Mutations in a minibinder designed against a Telmatospirillum siberiense diguanylate cyclase

The target is a diguanylate cyclase from Telmatospirillum siberiense, or possibly one domain of it. Enzymes of this family make the bacterial messenger cyclic di-GMP. The site spans the face of a β-sheet and the helices and loops around it, and the binder is a 71-residue miniprotein.

Target sequence: MKINEDGVAILFIDLDNFKQVNDTHGPEKRDEILRSVGKILRSILRDKDVAGRMGGDEFVICVSARREVIQKTAMSIAQRIITGTNGVGYGIGCSIGIALITSPQDTIASTIKCADAAMYEAKKLGKNRFILFGTSN

Starting binder sequence: MKYEFIIKSEKQRERAKEVLEKFKKLYKEHGEEAKEIAFQIAKKSPSVDSGLMIYSIIFKQAGEFPEISKN

Predicted complex (target, then binder):
């Protein structure tokens, strides 16, 4: 039932090495890569999942599921996105930060901060991975 | 840089149009606080209002409402 999907996750996605492709191959190749990433997201996301592009190489995804499985669901989706972007070529991958929205106290600012911090950590650990905010892995 | 929804189906496109209009009304009434209001609304009904969640995150300023992608 749609109403019992009260778990929510936000995934911040930043494409690895995108600036290099833009600088080396120009705007037509950049746009081709962005279209490929969009196609990958459409193929992985369920109809009820929503994605948005919030910059040149940054994407955001909102996923909902039952509270008991939202973490596993978000991590599964993140890994599939990583696997898909590895197939784009040109050294493109992605770094993903996942924030769970679990508390009445969560705000838009705290959620963005958590997802962004996790994405930054994914980049620090070598890119091409996801980090769930609040975990050691 | 371009801010847009990524749309899978025509049904999703129609929902995205409704969500955009809802967010525009919130912004007209509340200004910048519309982002937090939209977030809190979407948090309560995530399977129905997840698009509103995305708008709350990606919206930057008046006159730059995200486009609804065809692809």
């Amino acid at each position: 039932m749609k109403i019992n999907e009260d778990g929510v996750a936000i995934l911040f996605i930043d494409l690895d090495n995108f600036k290099q492709v833009n600088d080396t191959h120009g705007p037509e190749k950049r746009d081709e890569i962005l279209r490929s990433v969009g196609k990958i997201l459409r193929s992985i996301l369920r109809d009820k999942d929503v994605a948005g592009r919030m910059g040149g190489d940054e994407f955001v995804i909102c996923v909902s599921a039952r509270r008991e499985v939202i973490q596993k669901t978000a991590m599964s989706i993140a890994q599939r996105i990583i696997t898909g972007t590895n197939g784009v070529g040109y050294g493109i991958g992605c770094s993903i930060g996942i924030a769970l929205i679990t508390s009445p106290q969560d705000t838009i600012a705290s959620t963005i901060k958590c997802a962004d911090a996790a994405m930054y950590e994914a980049k620090k650990l070598g890119k091409n991975r996801f980090i769930l905010f609040g975990t050691s892995n | 840089m371009k801010y847009e929804f990524i749309i899978k189906s025509e049904k999703q496109r129609e929902r995205a149009k409704e969500v955009l209009e809802k967010f525009k009304k919130l912004y007209k009434e509340h200004g910048e606080e519309a982002k937090e209001i939209a977030f809190q609304i979407a948090k309560k009904s995530p399977s129905v209002d997840s698009g509103l969640m995305i708008y709350s995150i990606i919206f930057k300023q008046a006159g730059e409402f995200p486009e609804i992608s065809k692809n």

All structures and binding outcomes here are computed by a model, and none is measured. Each variant mutates the running best, initially the starting design, and is compared with it. A mutation is carried forward only where stated. Residues belong to the binder unless identified as the target's.

Ile6→Glu, in the loop after the binder's first strand, ranks far lower. Ile6 rests against target Arg42, Ala51 and Phe59 and shares a backbone hydrogen bond with that alanine. The model cannot place the variant reliably, probably because a carboxylate is costly to bury in this largely nonpolar patch, even with an arginine nearby.

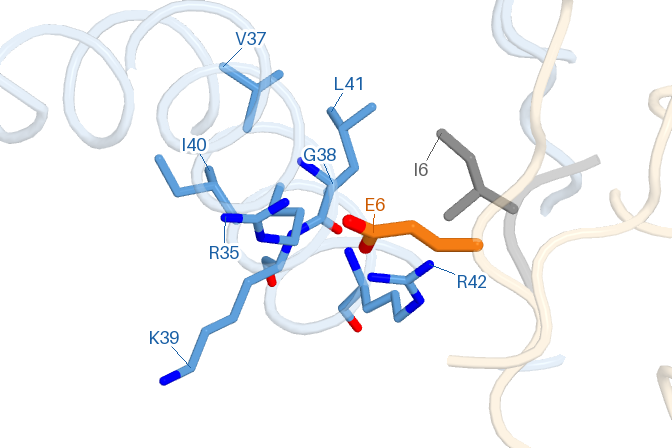
Ile6→Glu laid onto the earlier pose near target Gly38, Leu41 and Arg42, with the old side chain gray, the new one orange and target residues blue. In every panel, a dashed line is a polar contact in that particular model; the text goes by what most predictions agree on, which may be fewer bonds.

Glu67→Asp leaves the ranking essentially unchanged. Neither residue makes a lasting contact with the target from this loop position, and the mutation only shortens an acidic side chain.

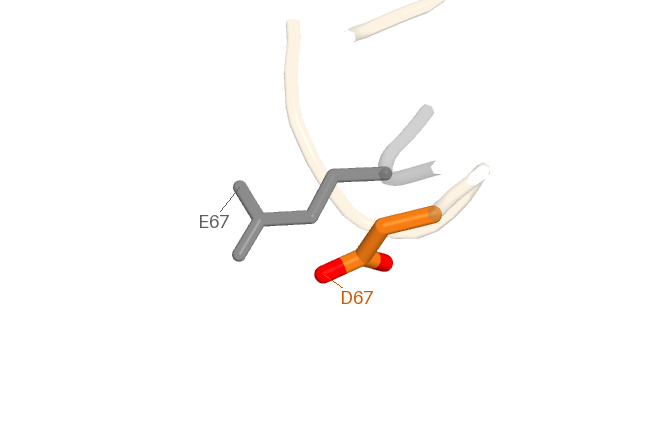
Glu67→Asp, with no target residue close enough to be drawn.

Lys43→Glu, in the second helix, makes the design less likely to bind, by the model. The lysine lies against target Ile101 and hydrogen-bonds to the backbone of target Ser103, Pro104 and Asp106. An amine can donate hydrogen bonds to backbone carbonyls whereas a carboxylate cannot, which may be why the variant's pose is uncertain.

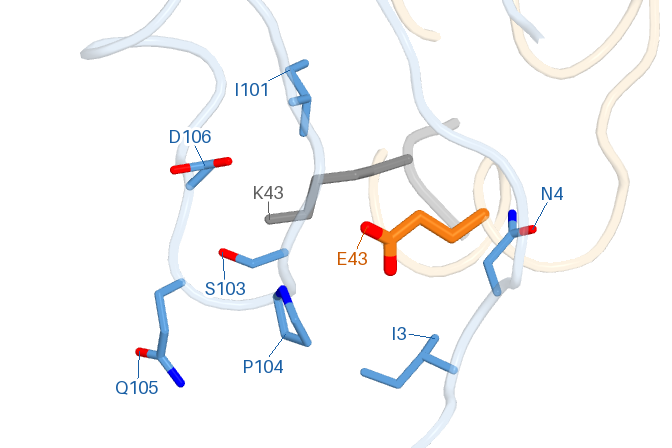
Lys43→Glu beside target Ile101, Ser103, Pro104 and Asp106.

Ile57→Thr, in the third helix, ranks about level with the running best. Isoleucine contacts target Ile10, Phe12, Ile108 and Ile112, while threonine only grazes target Ile108. That packing appears dispensable here, at least when the replacement is small and still β-branched.

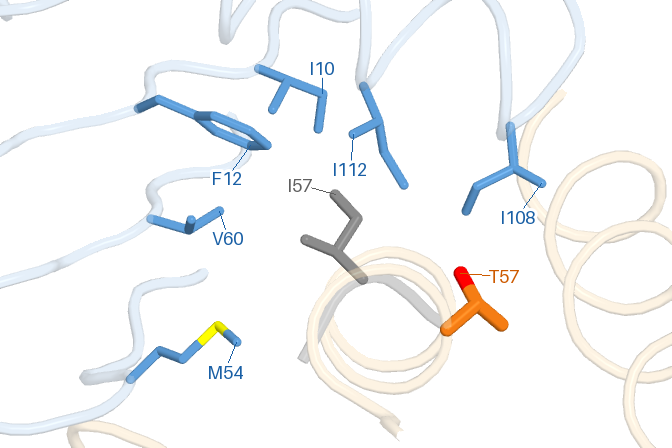
Ile57→Thr with target Ile10, Phe12, Ile108 and Ile112.

Ile6→Phe is computed to be neutral. The ring keeps the contacts with target Ala51 and Phe59, trades target Arg42 for Gly38 and Leu41, and leaves the backbone hydrogen bond intact. Together with the glutamate result, this suggests that nonpolar character matters more at position 6 than exact shape.

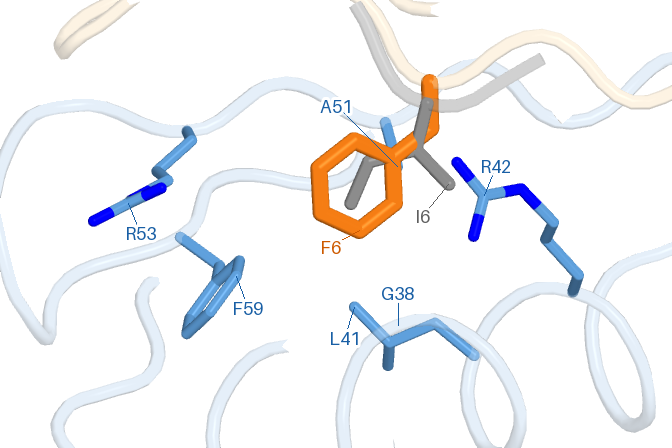
Ile6→Phe among target Gly38, Leu41, Arg42, Ala51 and Phe59.

With Gln40→Thr, the ranking hardly moves. The shorter side chain on the second helix gives up a hydrogen bond to the backbone of target Asp106, and Lys43 loses its bond to target Ser103. Meanwhile Pro46 gains contact with target Glu5, and Ile58 with target Ile10 and Ile108, so gains and losses may offset each other.

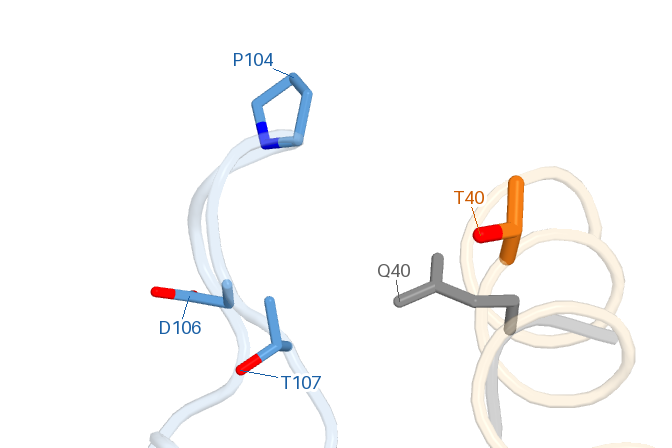
Gln40→Thr near target Pro104, Asp106 and Thr107.

Asn71→Glu, at the C-terminus, makes no appreciable difference to predicted binding. Asparagine only brushes target Arg42, and glutamate hydrogen-bonds to it through its own backbone. A bond from a presumably mobile chain end may be worth little.

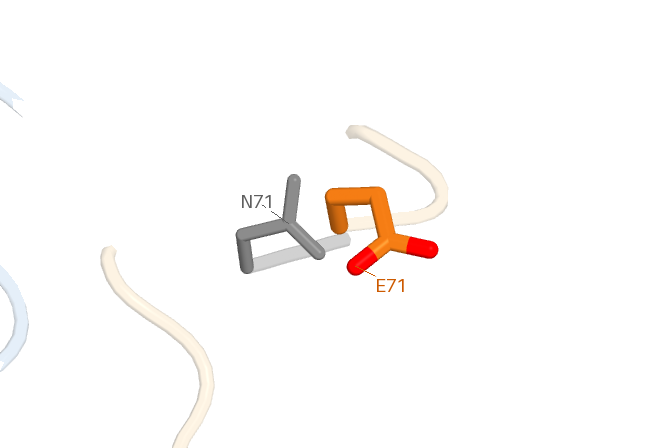
Asn71→Glu, with the old binder laid onto the new pose and no target residue near enough to be drawn.

Phe39→Val is computed to be unfavorable. From the second helix, the phenyl ring covers target Ile101, Asp106, Thr107, Ile108 and Thr111. The variant has no dependable placement, likely because valine is too short to span this surface and is also a poorer helix former.

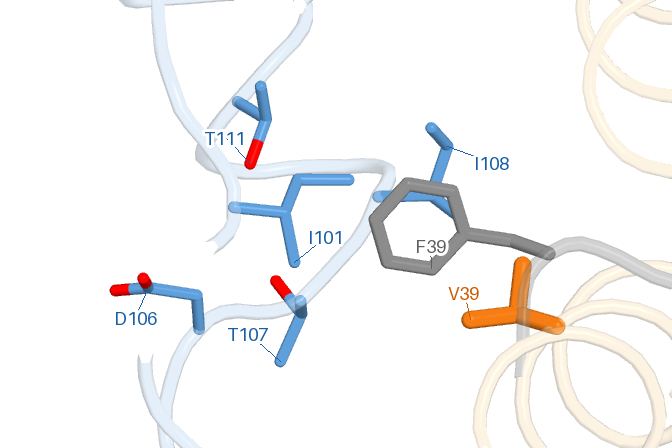
Phe39→Val with target Ile101, Asp106, Thr107, Ile108 and Thr111.

Met1→Pro ranks about the same. The N-terminal contact with target Gly55 disappears, as do the hydrogen bond from Gln12 to the backbone of target Asp47 and the packing of Glu36 against target Ile108. These contacts seem to contribute little.

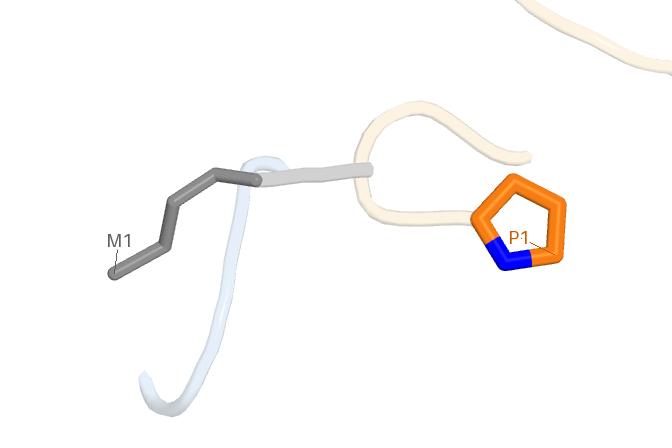
Met1→Pro, with the old binder laid onto the new pose and no target residue within drawing range.

Ile58→Arg, in the third helix, ranks lower. Isoleucine meets target Met54 and Val60, whereas arginine retains only the methionine. The probable cost is lost packing against the sheet, along with a charge brought close to a nonpolar surface.

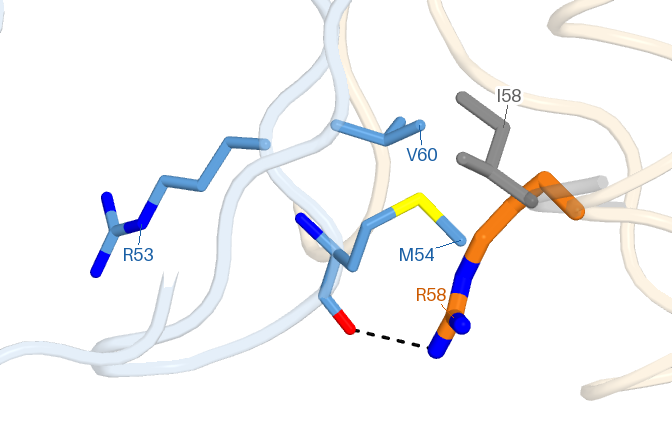
Ile58→Arg next to target Arg53, Met54 and Val60.

Ile57→Trp lowers the modelled likelihood of binding. The isoleucine's contacts with target Ile10, Phe12, Ile108 and Ile112 give way to a complex that the model cannot settle. Since threonine is tolerated, crowding by the large indole is a better explanation than the loss of those contacts.

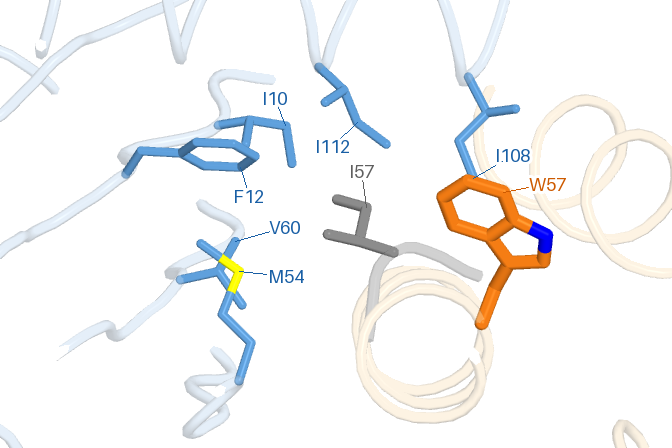
Ile57→Trp laid onto the earlier pose, with target Ile10, Phe12, Ile108 and Ile112.

Gly51→Leu ranks higher and becomes the running best. Glycine, in the third helix, makes only glancing contact with target Val50, while leucine sits against target Val8, Val50, Cys62, Val63 and Ser64. It probably fills a vacant hydrophobic space on the sheet, and may also steady the helix. Elsewhere, Lys43 gains packing with target Pro104 and Ile58 with target Ile10, while Gln12 loses its bond to target Asp47 and Glu36 its packing with target Ile108.

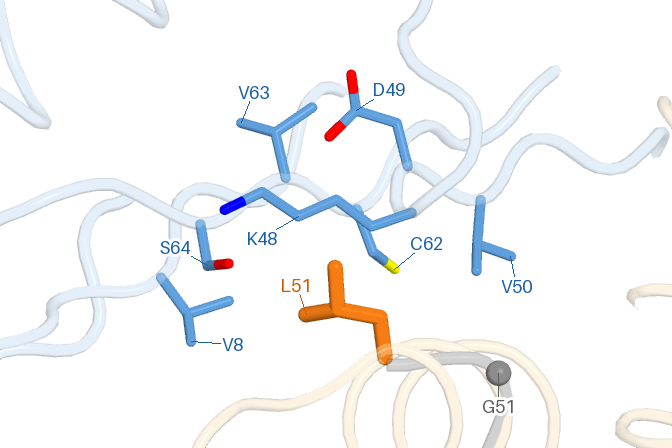
Gly51→Leu against target Val8, Val50, Cys62, Val63 and Ser64.

Ile54→Asp, one helical turn from the new Leu51, is computed to be strongly unfavorable. In the running best, Ile54 leans on target Cys62. No reliable pose emerges with aspartate, which would plausibly put an unpaired charge over the hydrophobic sheet and weaken the helix.

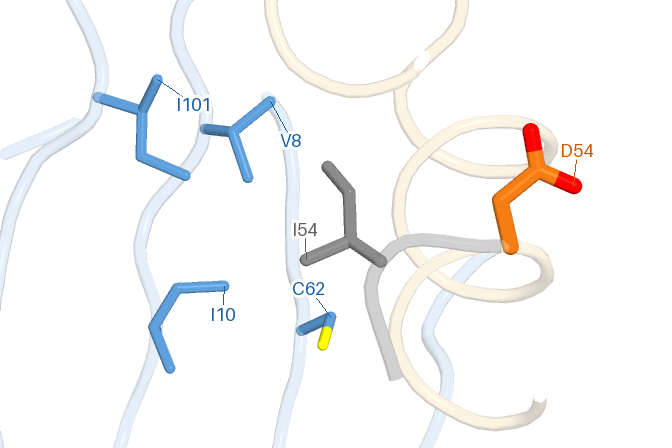
Ile54→Asp laid onto the earlier pose, with target Val8, Ile10, Cys62 and Ile101.

Ile57→Asn leaves the design much less likely to bind, by the model. Both side chains touch target Ile108. Phe39 even gains contact with target Asp106, and Tyr55 forms hydrogen bonds to the backbone of target Ala51 and Gly52, so the contacts do not explain the drop. An amide may suit these nonpolar surroundings less well than threonine, although threonine was tested before Leu51 was present.

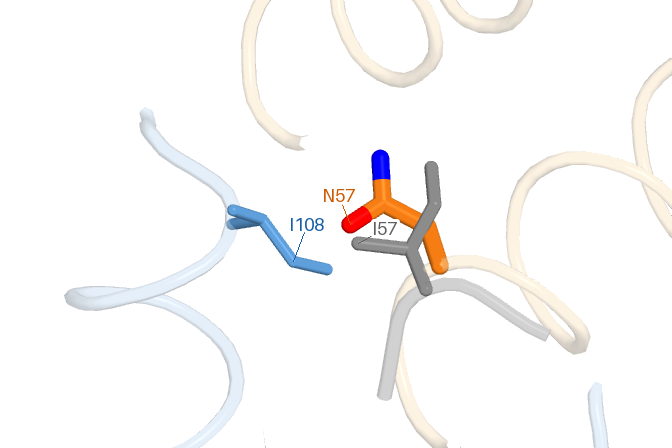
Ile57→Asn beside target Ile108.

Ile54→Val ranks far lower. The firm contact with target Cys62 fades to marginal contact with target Ile10 and Cys62. This is a large effect for the loss of one methylene group, and it suggests that the position needs isoleucine's reach as well as its hydrophobicity.

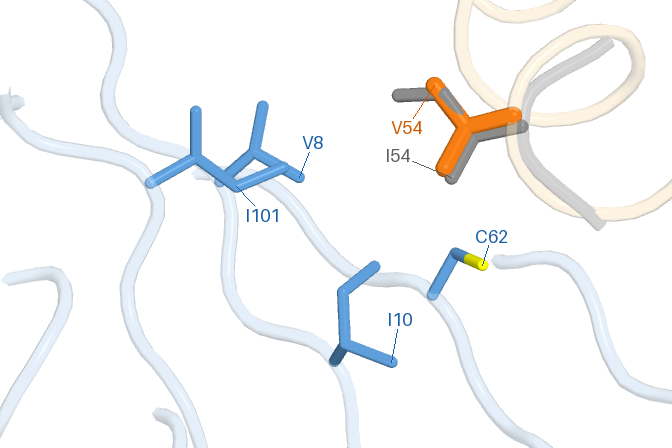
Ile54→Val with target Val8, Ile10, Cys62 and Ile101.

Tyr55→Leu, also in the third helix, is computed to be favorable and joins Leu51 in the running best. Tyrosine contacts target Val50, Gly52 and Val60 and hydrogen-bonds to the backbone of target Arg53. Leucine gives up that bond and the glycine contact, keeps both valines and adds target Ala51 and Cys62. A compact aliphatic side chain seems to fit the sheet better than the phenol. Ala62 also comes to rest on target Met54 as Ile58 leaves it, and Lys8 no longer lies against target Arg42.

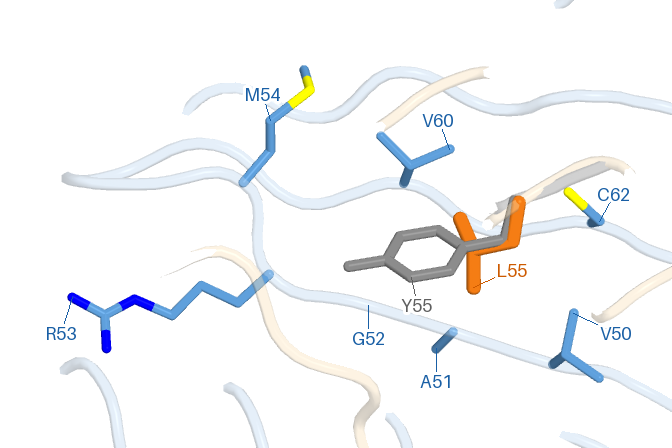
Tyr55→Leu over target Val50, Ala51, Gly52, Arg53, Val60 and Cys62.

Ile58→Leu ranks on a par with the running best. Isoleucine now contacts target Ile10, Phe12, Val60 and Ile112, and leucine shifts to target Ile108 and Ile112. Phe59 loses contact with target Arg53, and Ala62 with target Met54. Unlike arginine, leucine keeps the position nonpolar, which may be enough.

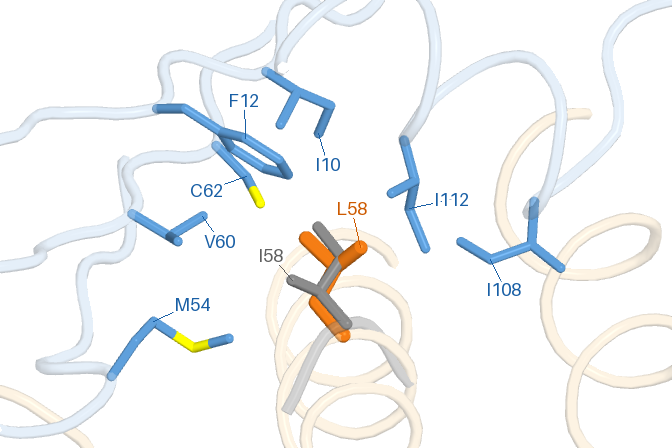
Ile58→Leu among target Ile10, Phe12, Val60, Ile108 and Ile112.

Ile54→His ranks lower. By this stage Ile54 only skims target Val8, Ile10, Cys62 and Ile101. Histidine skims the same residues except Ile10, and Phe39 gains contact with target Asp106. Such small changes explain little, but a flat polar ring may fit poorly in a space that also disfavors aspartate and valine.

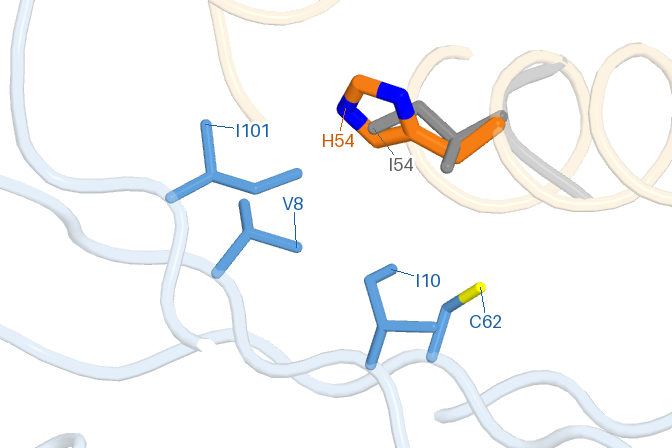
Ile54→His near target Val8, Ile10, Cys62 and Ile101.

Lys8→Thr has no clear effect on predicted binding. From the loop after the first strand, lysine hydrogen-bonds to the backbone of target Arg42 and Leu45 and lies along target Arg46 and Asp47. Threonine simply rests against target Arg42, so the lysine's bonds appear replaceable.

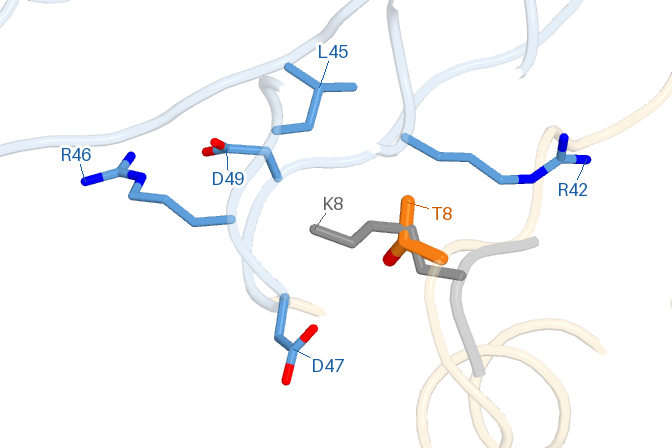
Lys8→Thr with target Arg42, Leu45, Arg46 and Asp47.

The best design overall carries Gly51→Leu + Tyr55→Leu. It ranks far higher than the starting design, and the model is confident in its interface.

Final binder sequence: MKYEFIIKSEKQRERAKEVLEKFKKLYKEHGEEAKEIAFQIAKKSPSVDSLLMILSIIFKQAGEFPEISKN

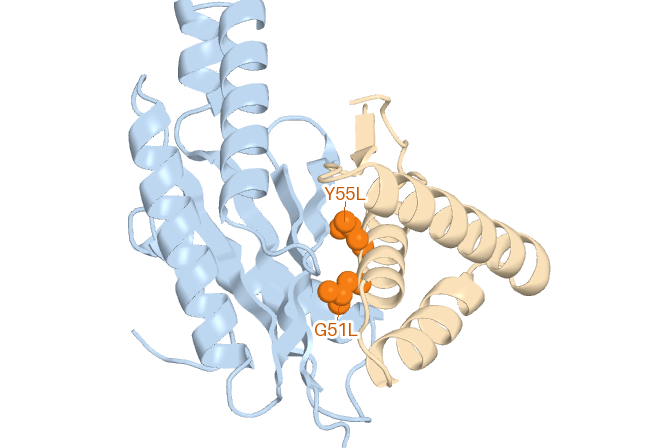
The whole final complex, with the target pale blue, the binder pale orange and the side chains that differ from the start as orange spheres.

The predictions favor a binder whose third helix covers the target's sheet with well-fitted aliphatic side chains. Leucines at positions 51 and 55 together cover target Val8, Val50, Val60 and Cys62. Position 54 prefers isoleucine to every replacement tried despite its light contacts, position 58 accepts isoleucine or leucine, and position 57 takes isoleucine or, in the starting design, threonine. On the second helix, the model favors the large ring of Phe39 against target Ile101 and Ile108, and the amine of Lys43 at the backbone of the target's Ser103–Asp106 loop. At the sheet's edge, where the binder pairs its backbone with target Ala51, Arg53 and Gly55, position 6 needs a hydrophobic residue such as isoleucine or phenylalanine.

The changes computed to be unfavorable, and so best avoided, are charge at positions 6, 54 and 58, an acid at 43, smaller side chains at 39 and 54, histidine at 54, and tryptophan or asparagine at 57. Positions 1, 8, 40, 67 and 71 each tolerate the mutation tried, with no predicted gain.